# Shaping a minibinder against a peptidylprolyl isomerase

Our target is a peptidylprolyl isomerase from Pseudomonadota, possibly a single domain of it. Enzymes of this kind speed the cis–trans isomerization of peptide bonds preceding proline.

Here is the target: MEQTTIGPDTVAWLQIDMFDLKGEEIEKGPAEGIPVLFGHGDIFPALEKALLGKKEGDVVNVTLEPEDAFGESDPELIKAVPLNLLGDNVEEGMRLEGVPNDPTDEHIYTVIGSDENRVYLDGNHPLAGWSLKFIIKVLKVEKATPEEVEEMESSEMMPDFLQVADVTRKDIE

And here is our starting binder, 72 residues in three helices: GREERKALIERFKEEYFPIFKQFYELLEGNLEMAFKLFEHHSKRRLGQLLTDEEFEQFLKDMQIRFRKYASQ

The site centers on the target's Pro75, Ile78 and Tyr120. Beside this nonpolar patch lie Ser73, Asp122 and a loop running from Asn124 to Ser131, with Glu65 and Lys22 farther out.

Every structure, and every gain, loss or tie I report, is a computational estimate rather than a measurement. At each step we make replacements in the binder and compare the result with the best design so far, which I call the template. It changes only when a variant is predicted to beat it.

## 1. F23Y/L26M/R45L

Let's begin with F23Y/L26M/R45L. The binder's Phe23 rests on target Pro75 and Ile78, and its Leu26 on Ala80. Its Arg45 pairs with target Glu65, lies against Pro66 and hydrogen-bonds to Ser131.

These replacements are predicted to impair binding severely. The model cannot place the binder with confidence, so we have no new contacts to read. Leucine cannot make arginine's polar bonds, which may contribute. We keep the starting design.

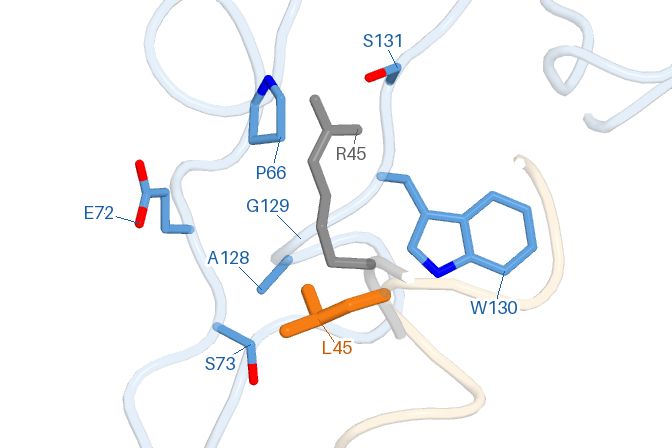
R45L near target Pro66, Glu72 and Ser131, with the old side chain gray, the new one orange and target residues blue. Throughout, dashed lines are the polar contacts of just the one model drawn; the description keeps to bonds found in a majority of the models.

## 2. I19V/F66Q/R67Q

The binder's Ile19 touches target Pro75, while Phe66 and Arg67, in the third helix, have no lasting partner on the target.

The predicted effect of I19V/F66Q/R67Q on binding is neutral. Valine still reaches Pro75 and both glutamines stay clear, which likely explains the tie, although the binder's His41 slips off target Ile78. The template stands.

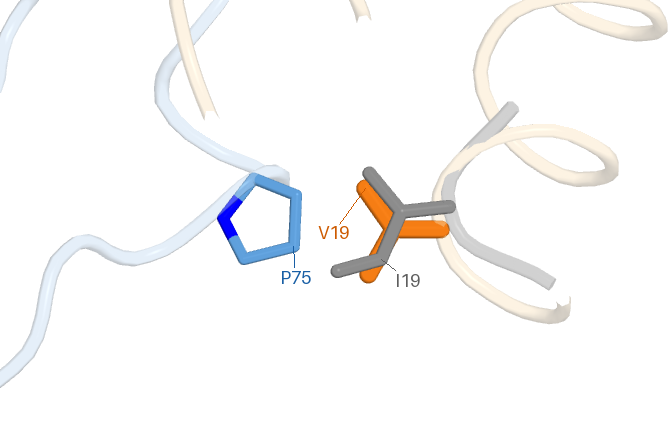
I19V beside target Pro75.

## 3. F23W/D52F

Now we enlarge the binder's Phe23, which covers target Pro75 and Ile78, and replace Asp52, which pairs with target Lys22.

The F23W/D52F variant is expected to bind much less avidly than the template. Tryptophan keeps both contacts, but Phe52 finds no partner and the binder's His41 loses Ile78. A new salt bridge from binder Glu28 to target Arg118 evidently cannot compensate. Crowding or the lost charge pair could be responsible.

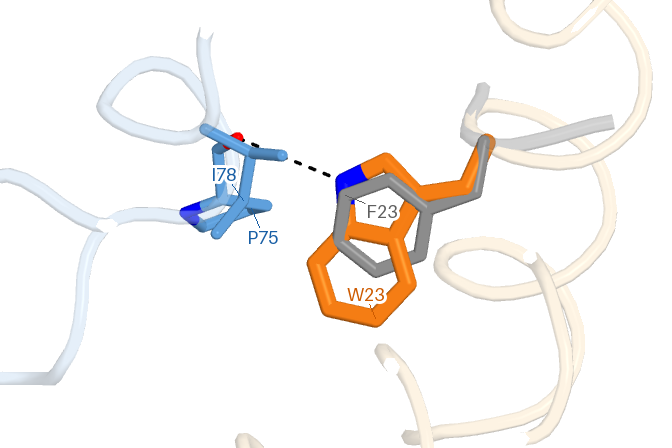
F23W against target Pro75 and Ile78.

## 4. E28D/R44M

The binder's Glu28 only grazes target Arg118. Its Arg44 lies on target Ser73, pairs with Asp122 and hydrogen-bonds to the backbone of His125, Pro126 and Ala128.

E28D/R44M is predicted to weaken binding. Asp28 remains marginal. Met44 touches Ser73 and Ala128, and its backbone bonds to Trp130, but the polar network is gone. I suspect this loop prefers arginine, which offers several hydrogen-bond donors and a positive charge.

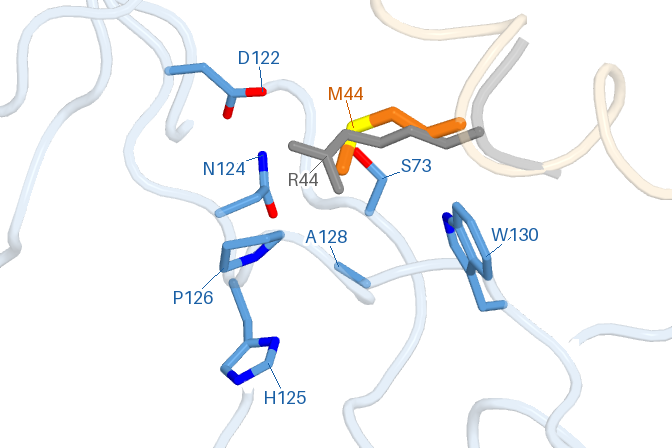
R44M among target Ser73, Asp122, His125, Pro126 and Ala128.

## 5. H41L/Q48W

The binder's His41 hydrogen-bonds to target Ser73 and touches Pro75 and Ile78. Its Gln48 sits against target Leu21, Trp130 and Ser131, bonding to that serine's backbone.

The computed effect of H41L/Q48W is strongly negative. Leucine preserves the packing, and tryptophan settles against target Asp20, Lys22 and Trp130. Both hydrogen bonds disappear, suggesting that packing alone is not enough here.

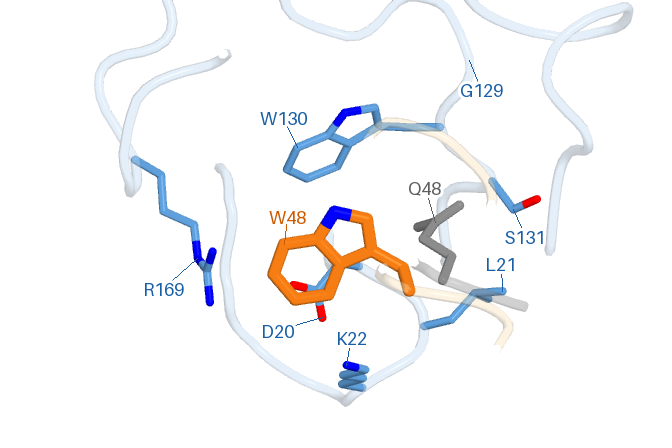
Q48W near target Asp20, Lys22, Trp130 and Ser131.

## 6. Q22W/R44Y/Q48M

Here we replace the binder's Gln22, which touches target Pro75 and bonds to Glu76, along with Arg44 and Gln48, both bonded to the target's loop backbone.

The Q22W/R44Y/Q48M variant is expected to bind far less avidly than the template. Trp22 merely packs, and Met48 shifts toward target Asp20 and Lys22. Tyr44 hydrogen-bonds to Asp122 but loses the salt bridge and backbone bonds. The binder's Arg45 also lets go of its partners. Bulk seems a poor substitute for these polar links.

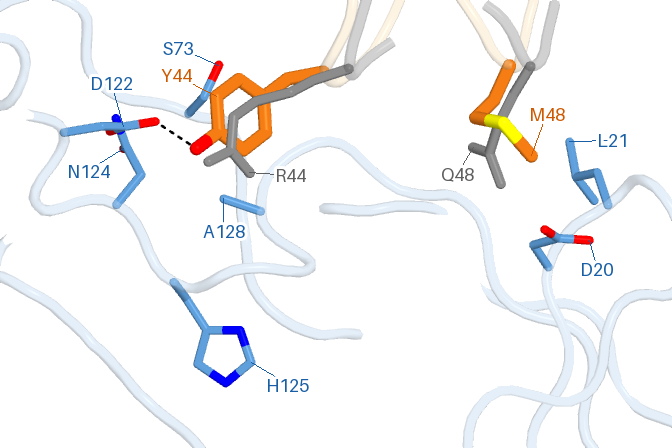
R44Y and Q48M near target Leu21, Ser73, Asp122 and Ala128.

## 7. L27I/H41Y

The binder's Leu27 leans on target Tyr120, and its His41 spans Ser73, Pro75 and Ile78.

L27I/H41Y is predicted to improve binding. Isoleucine stays on Tyr120. Tyrosine keeps histidine's contacts and adds target Asp74 and a bond to the Ser73 backbone, while the binder's Leu26 now reaches Ile78. A polar ring plausibly suits this mixed surface, though either replacement could account for the gain. This becomes the template.

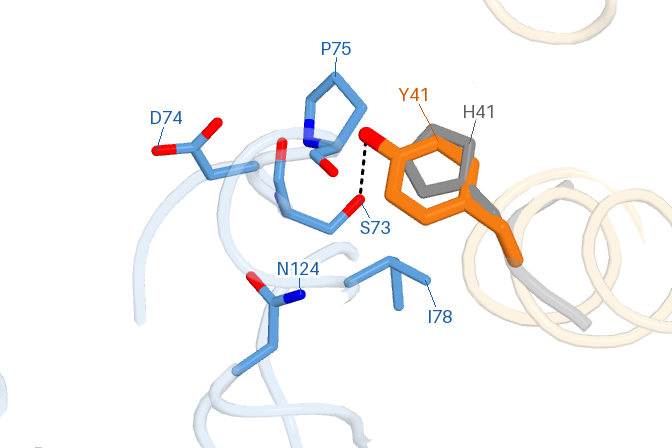
H41Y beside target Ser73, Asp74, Pro75 and Ile78.

## 8. L26V/E28W/H40M

In this template, the binder's Leu26 covers target Ile78, Lys79 and Ala80, and its backbone bonds to Arg118. Its Glu28 pairs with Arg118, and His40 touches target Ile112 and bonds to Asp122.

The predicted effect of L26V/E28W/H40M is sharply negative. Val26 only brushes Ala80, Trp28 hardly meets Arg118, and Met40 retains just Ile112. Packing, a salt bridge and hydrogen bonds go together, and each may contribute.

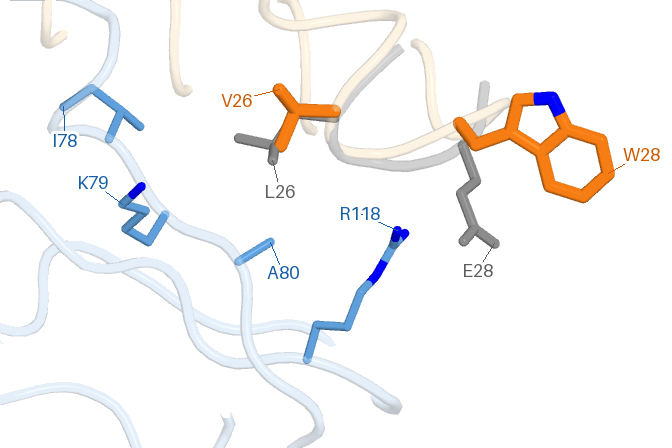
L26V and E28W near target Ile78, Lys79, Ala80 and Arg118.

## 9. I19L/L26Q

Next come two nonpolar binder residues: Ile19, on target Pro75, and Leu26, on the strand from Ile78 to Ala80.

The I19L/L26Q variant is expected to bind much more weakly than the template. Leu19 still meets Pro75. Gln26 bonds to the Ile78 backbone but gives up the packing, so the likelier culprit is a polar amide replacing a hydrophobic contact.

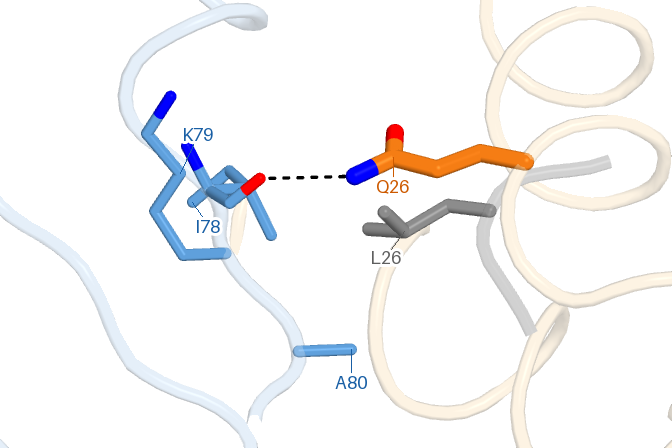
L26Q beside target Ile78, Lys79 and Ala80.

## 10. L26V/E28L

This step again replaces the binder's Leu26, on that target strand, and Glu28, the partner of target Arg118, but leaves His40 alone.

L26V/E28L is predicted to impair binding greatly. Valine makes no lasting contact, and Leu28 scarcely reaches Arg118. The binder also loses packing on target Asp74 and Trp130. Valine may be too short, though the missing salt bridge is an equally possible cause.

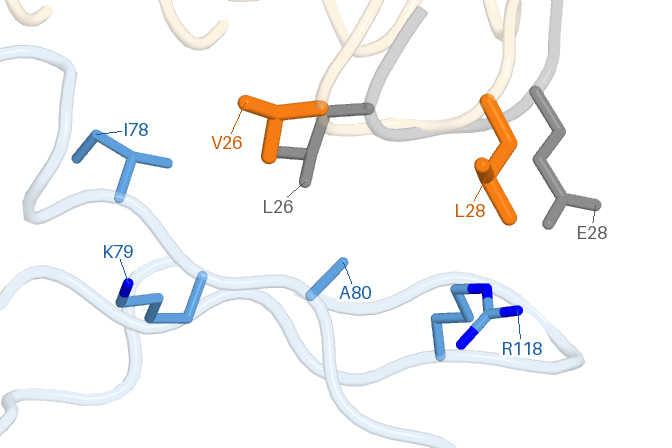
L26V and E28L near target Ile78, Ala80 and Arg118.

## 11. Y41D/Q48Y

The binder's Tyr41 bonds to target Ser73 and covers Asp74, Pro75 and Ile78. Its Gln48 bonds to the backbone of target Ser131.

The modelled effect of Y41D/Q48Y is heavily negative. Aspartate keeps one Ser73 bond but no packing, and Tyr48 touches Leu21 and Trp130 without bonding to Ser131. Elsewhere, binder Lys36 gains target Glu92, while binder Arg45 loses Glu65. With step 5, this hints that position 41 needs both packing and hydrogen bonding, though position 48 changed both times.

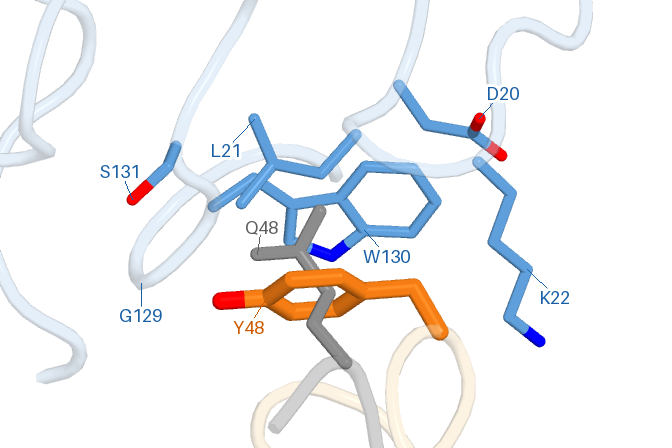
Q48Y near target Leu21, Trp130 and Ser131.

## 12. I19V/R45E

We shorten the binder's Ile19, on target Pro75, and reverse the charge of Arg45, the partner of target Glu65.

The I19V/R45E variant is expected to bind less avidly than the template. Valine now only skims Pro75, and Glu45 loses arginine's contacts and sits near target Glu72. Because I19V was tolerated in step 2, on the earlier template, repulsion between the glutamates is the more plausible cause.

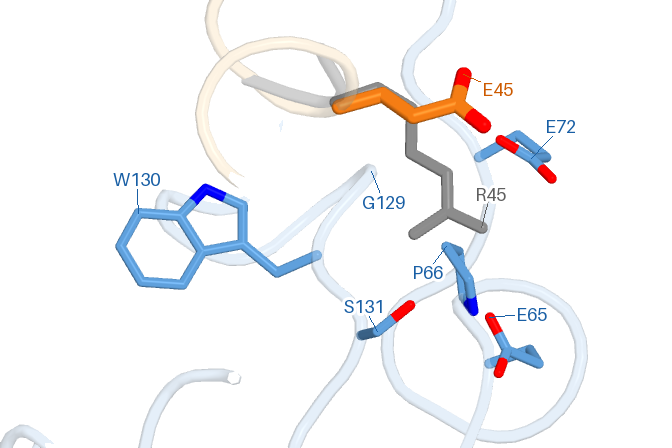
R45E near target Glu65, Pro66 and Glu72.

## 13. F23Y/E28V/L49E

The binder's Phe23 lies on target Pro75 and Ile78, its Glu28 pairs with Arg118, and its Leu49 just brushes Leu21.

F23Y/E28V/L49E lowers the predicted affinity. Tyrosine keeps its packing and adds a bond to the Pro75 backbone, but Val28 cannot form the salt bridge and Glu49 has no partner. Binder Tyr41 loses target Ile78, and binder Arg45 loses Glu65 and Pro66. These losses apparently outweigh the new bond.

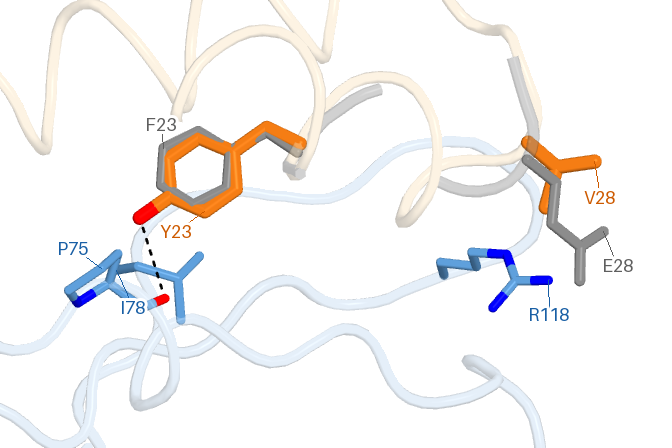
F23Y and E28V near target Pro75, Ile78 and Arg118.

## 14. L26T/R45K

Now consider the binder's Leu26, spread over target Ile78 to Ala80, and Arg45, which engages target Glu65, Pro66 and Ser131.

The predicted effect of L26T/R45K is negative. Threonine makes only glancing contact with Ala80 and Arg118. Lysine pairs with Glu72 instead, leaving arginine's three partners. Positive charge alone may not suffice, but the lost leucine packing could also explain the result.

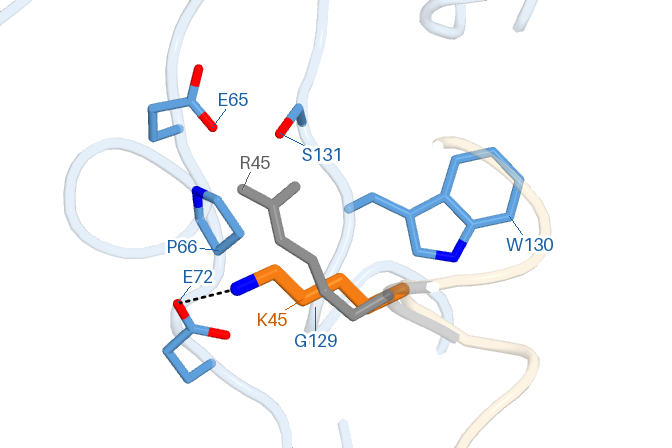
R45K among target Glu65, Pro66, Glu72 and Ser131.

## 15. I27A/Y41H/F66M

The binder's Ile27 touches target Tyr120, its Tyr41 covers Ser73 to Pro75 and Ile78, and its Phe66 lies off the interface.

The I27A/Y41H/F66M variant is predicted to bind more avidly than the template, and we carry it forward. Alanine hardly touches Tyr120, histidine resumes its original contacts, and Met66 stays clear. Binder Leu26 now reaches Tyr120, Lys36 pairs with target Glu92, and His40 packs against Asp122, although Leu37 leaves Ile78. Perhaps a smaller residue 27 lets its neighbors settle, but no replacement is tested alone.

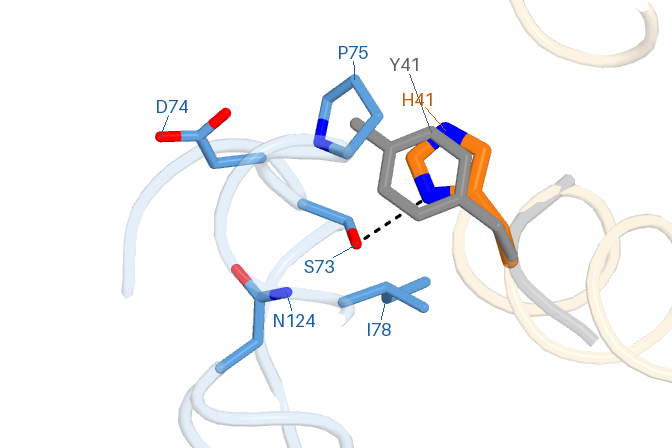
Y41H beside target Ser73, Pro75 and Ile78.

## 16. A27R/L37M/Q48E

The binder's Ala27 grazes target Tyr120, and its Leu37 rests on Ile112 and Tyr120. Its Gln48 meets target Leu21, Trp130 and Ser131.

A27R/L37M/Q48E is expected to weaken binding substantially. Glu48 keeps its contacts and adds a Ser131 bond, Arg27 bonds to the Ala80 backbone, and Met37 shifts toward Ile78 and Lys79. Despite other new contacts, binder Leu26 loses Ile78 and Ala80, and Gln22 loses its bond to target Glu76. The long arginine may be displacing the first helix.

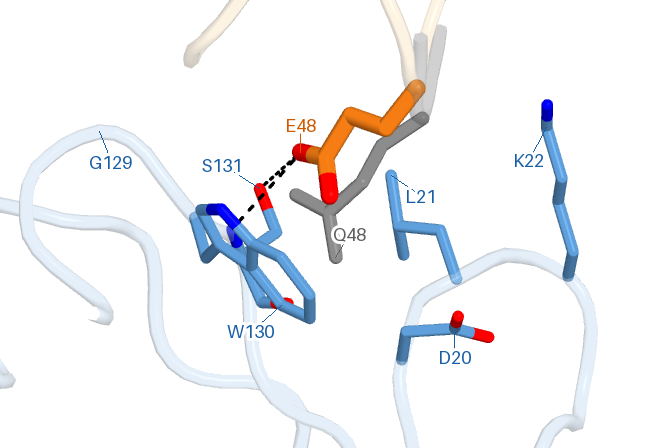
Q48E near target Leu21, Trp130 and Ser131.

## 17. Q57R/A70L

The binder's Gln57 and Ala70 both sit in the third helix, without steady target contacts.

The computed effect of Q57R/A70L is neutral. Neither new side chain engages the target, which likely explains why. Binder Leu26 loses its backbone bond to target Arg118, and His40 its packing on Asp122, at no evident cost. We keep the template.

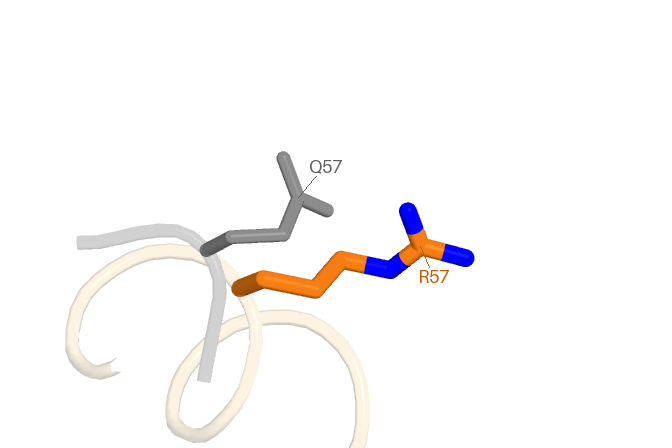
Q57R, with no target residue close enough to be drawn.

## What this target wants

The best design is the one from step 15: GREERKALIERFKEEYFPIFKQFYELAEGNLEMAFKLFEHHSKRRLGQLLTDEEFEQFLKDMQIRMRKYASQ

It differs from the start only by L27A and F66M, yet it is predicted to bind far better, with a confidently modelled interface.

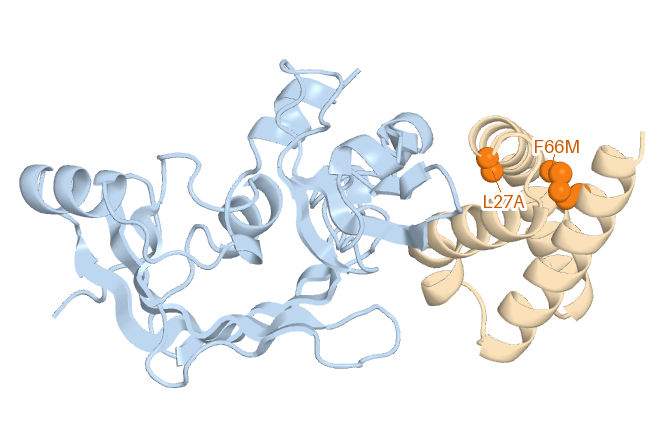
The final complex, target pale blue and binder pale orange, with side chains that differ from the start as orange spheres.

Because replacements always came in groups, the individual preferences are inferences. On the binder's first helix, the predictions favor nonpolar Ile19, Phe23 and Leu26 over target Pro75, Ile78 and Ala80, with a small residue at 27. On the second, Met33 and Leu37 cover target Tyr120, and a polar ring at 41, histidine or tyrosine, both packs and bonds to Ser73.

Around that core, they favor matched polar partners. Binder Arg44 engages target Asp122 and the loop backbone, Arg45 pairs with Glu65, and Gln48 bonds to Ser131. Binder Gln22, Glu28, Lys36, His40 and Asp52 meet target Glu76, Arg118, Glu92, Asp122 and Lys22, respectively. Binder positions 57, 66, 67 and 70 appear tolerant.

The predictions argue against short or polar side chains at 26, negative charge at 45, and trading the hydrogen bonds at 44 and 48 for bulk.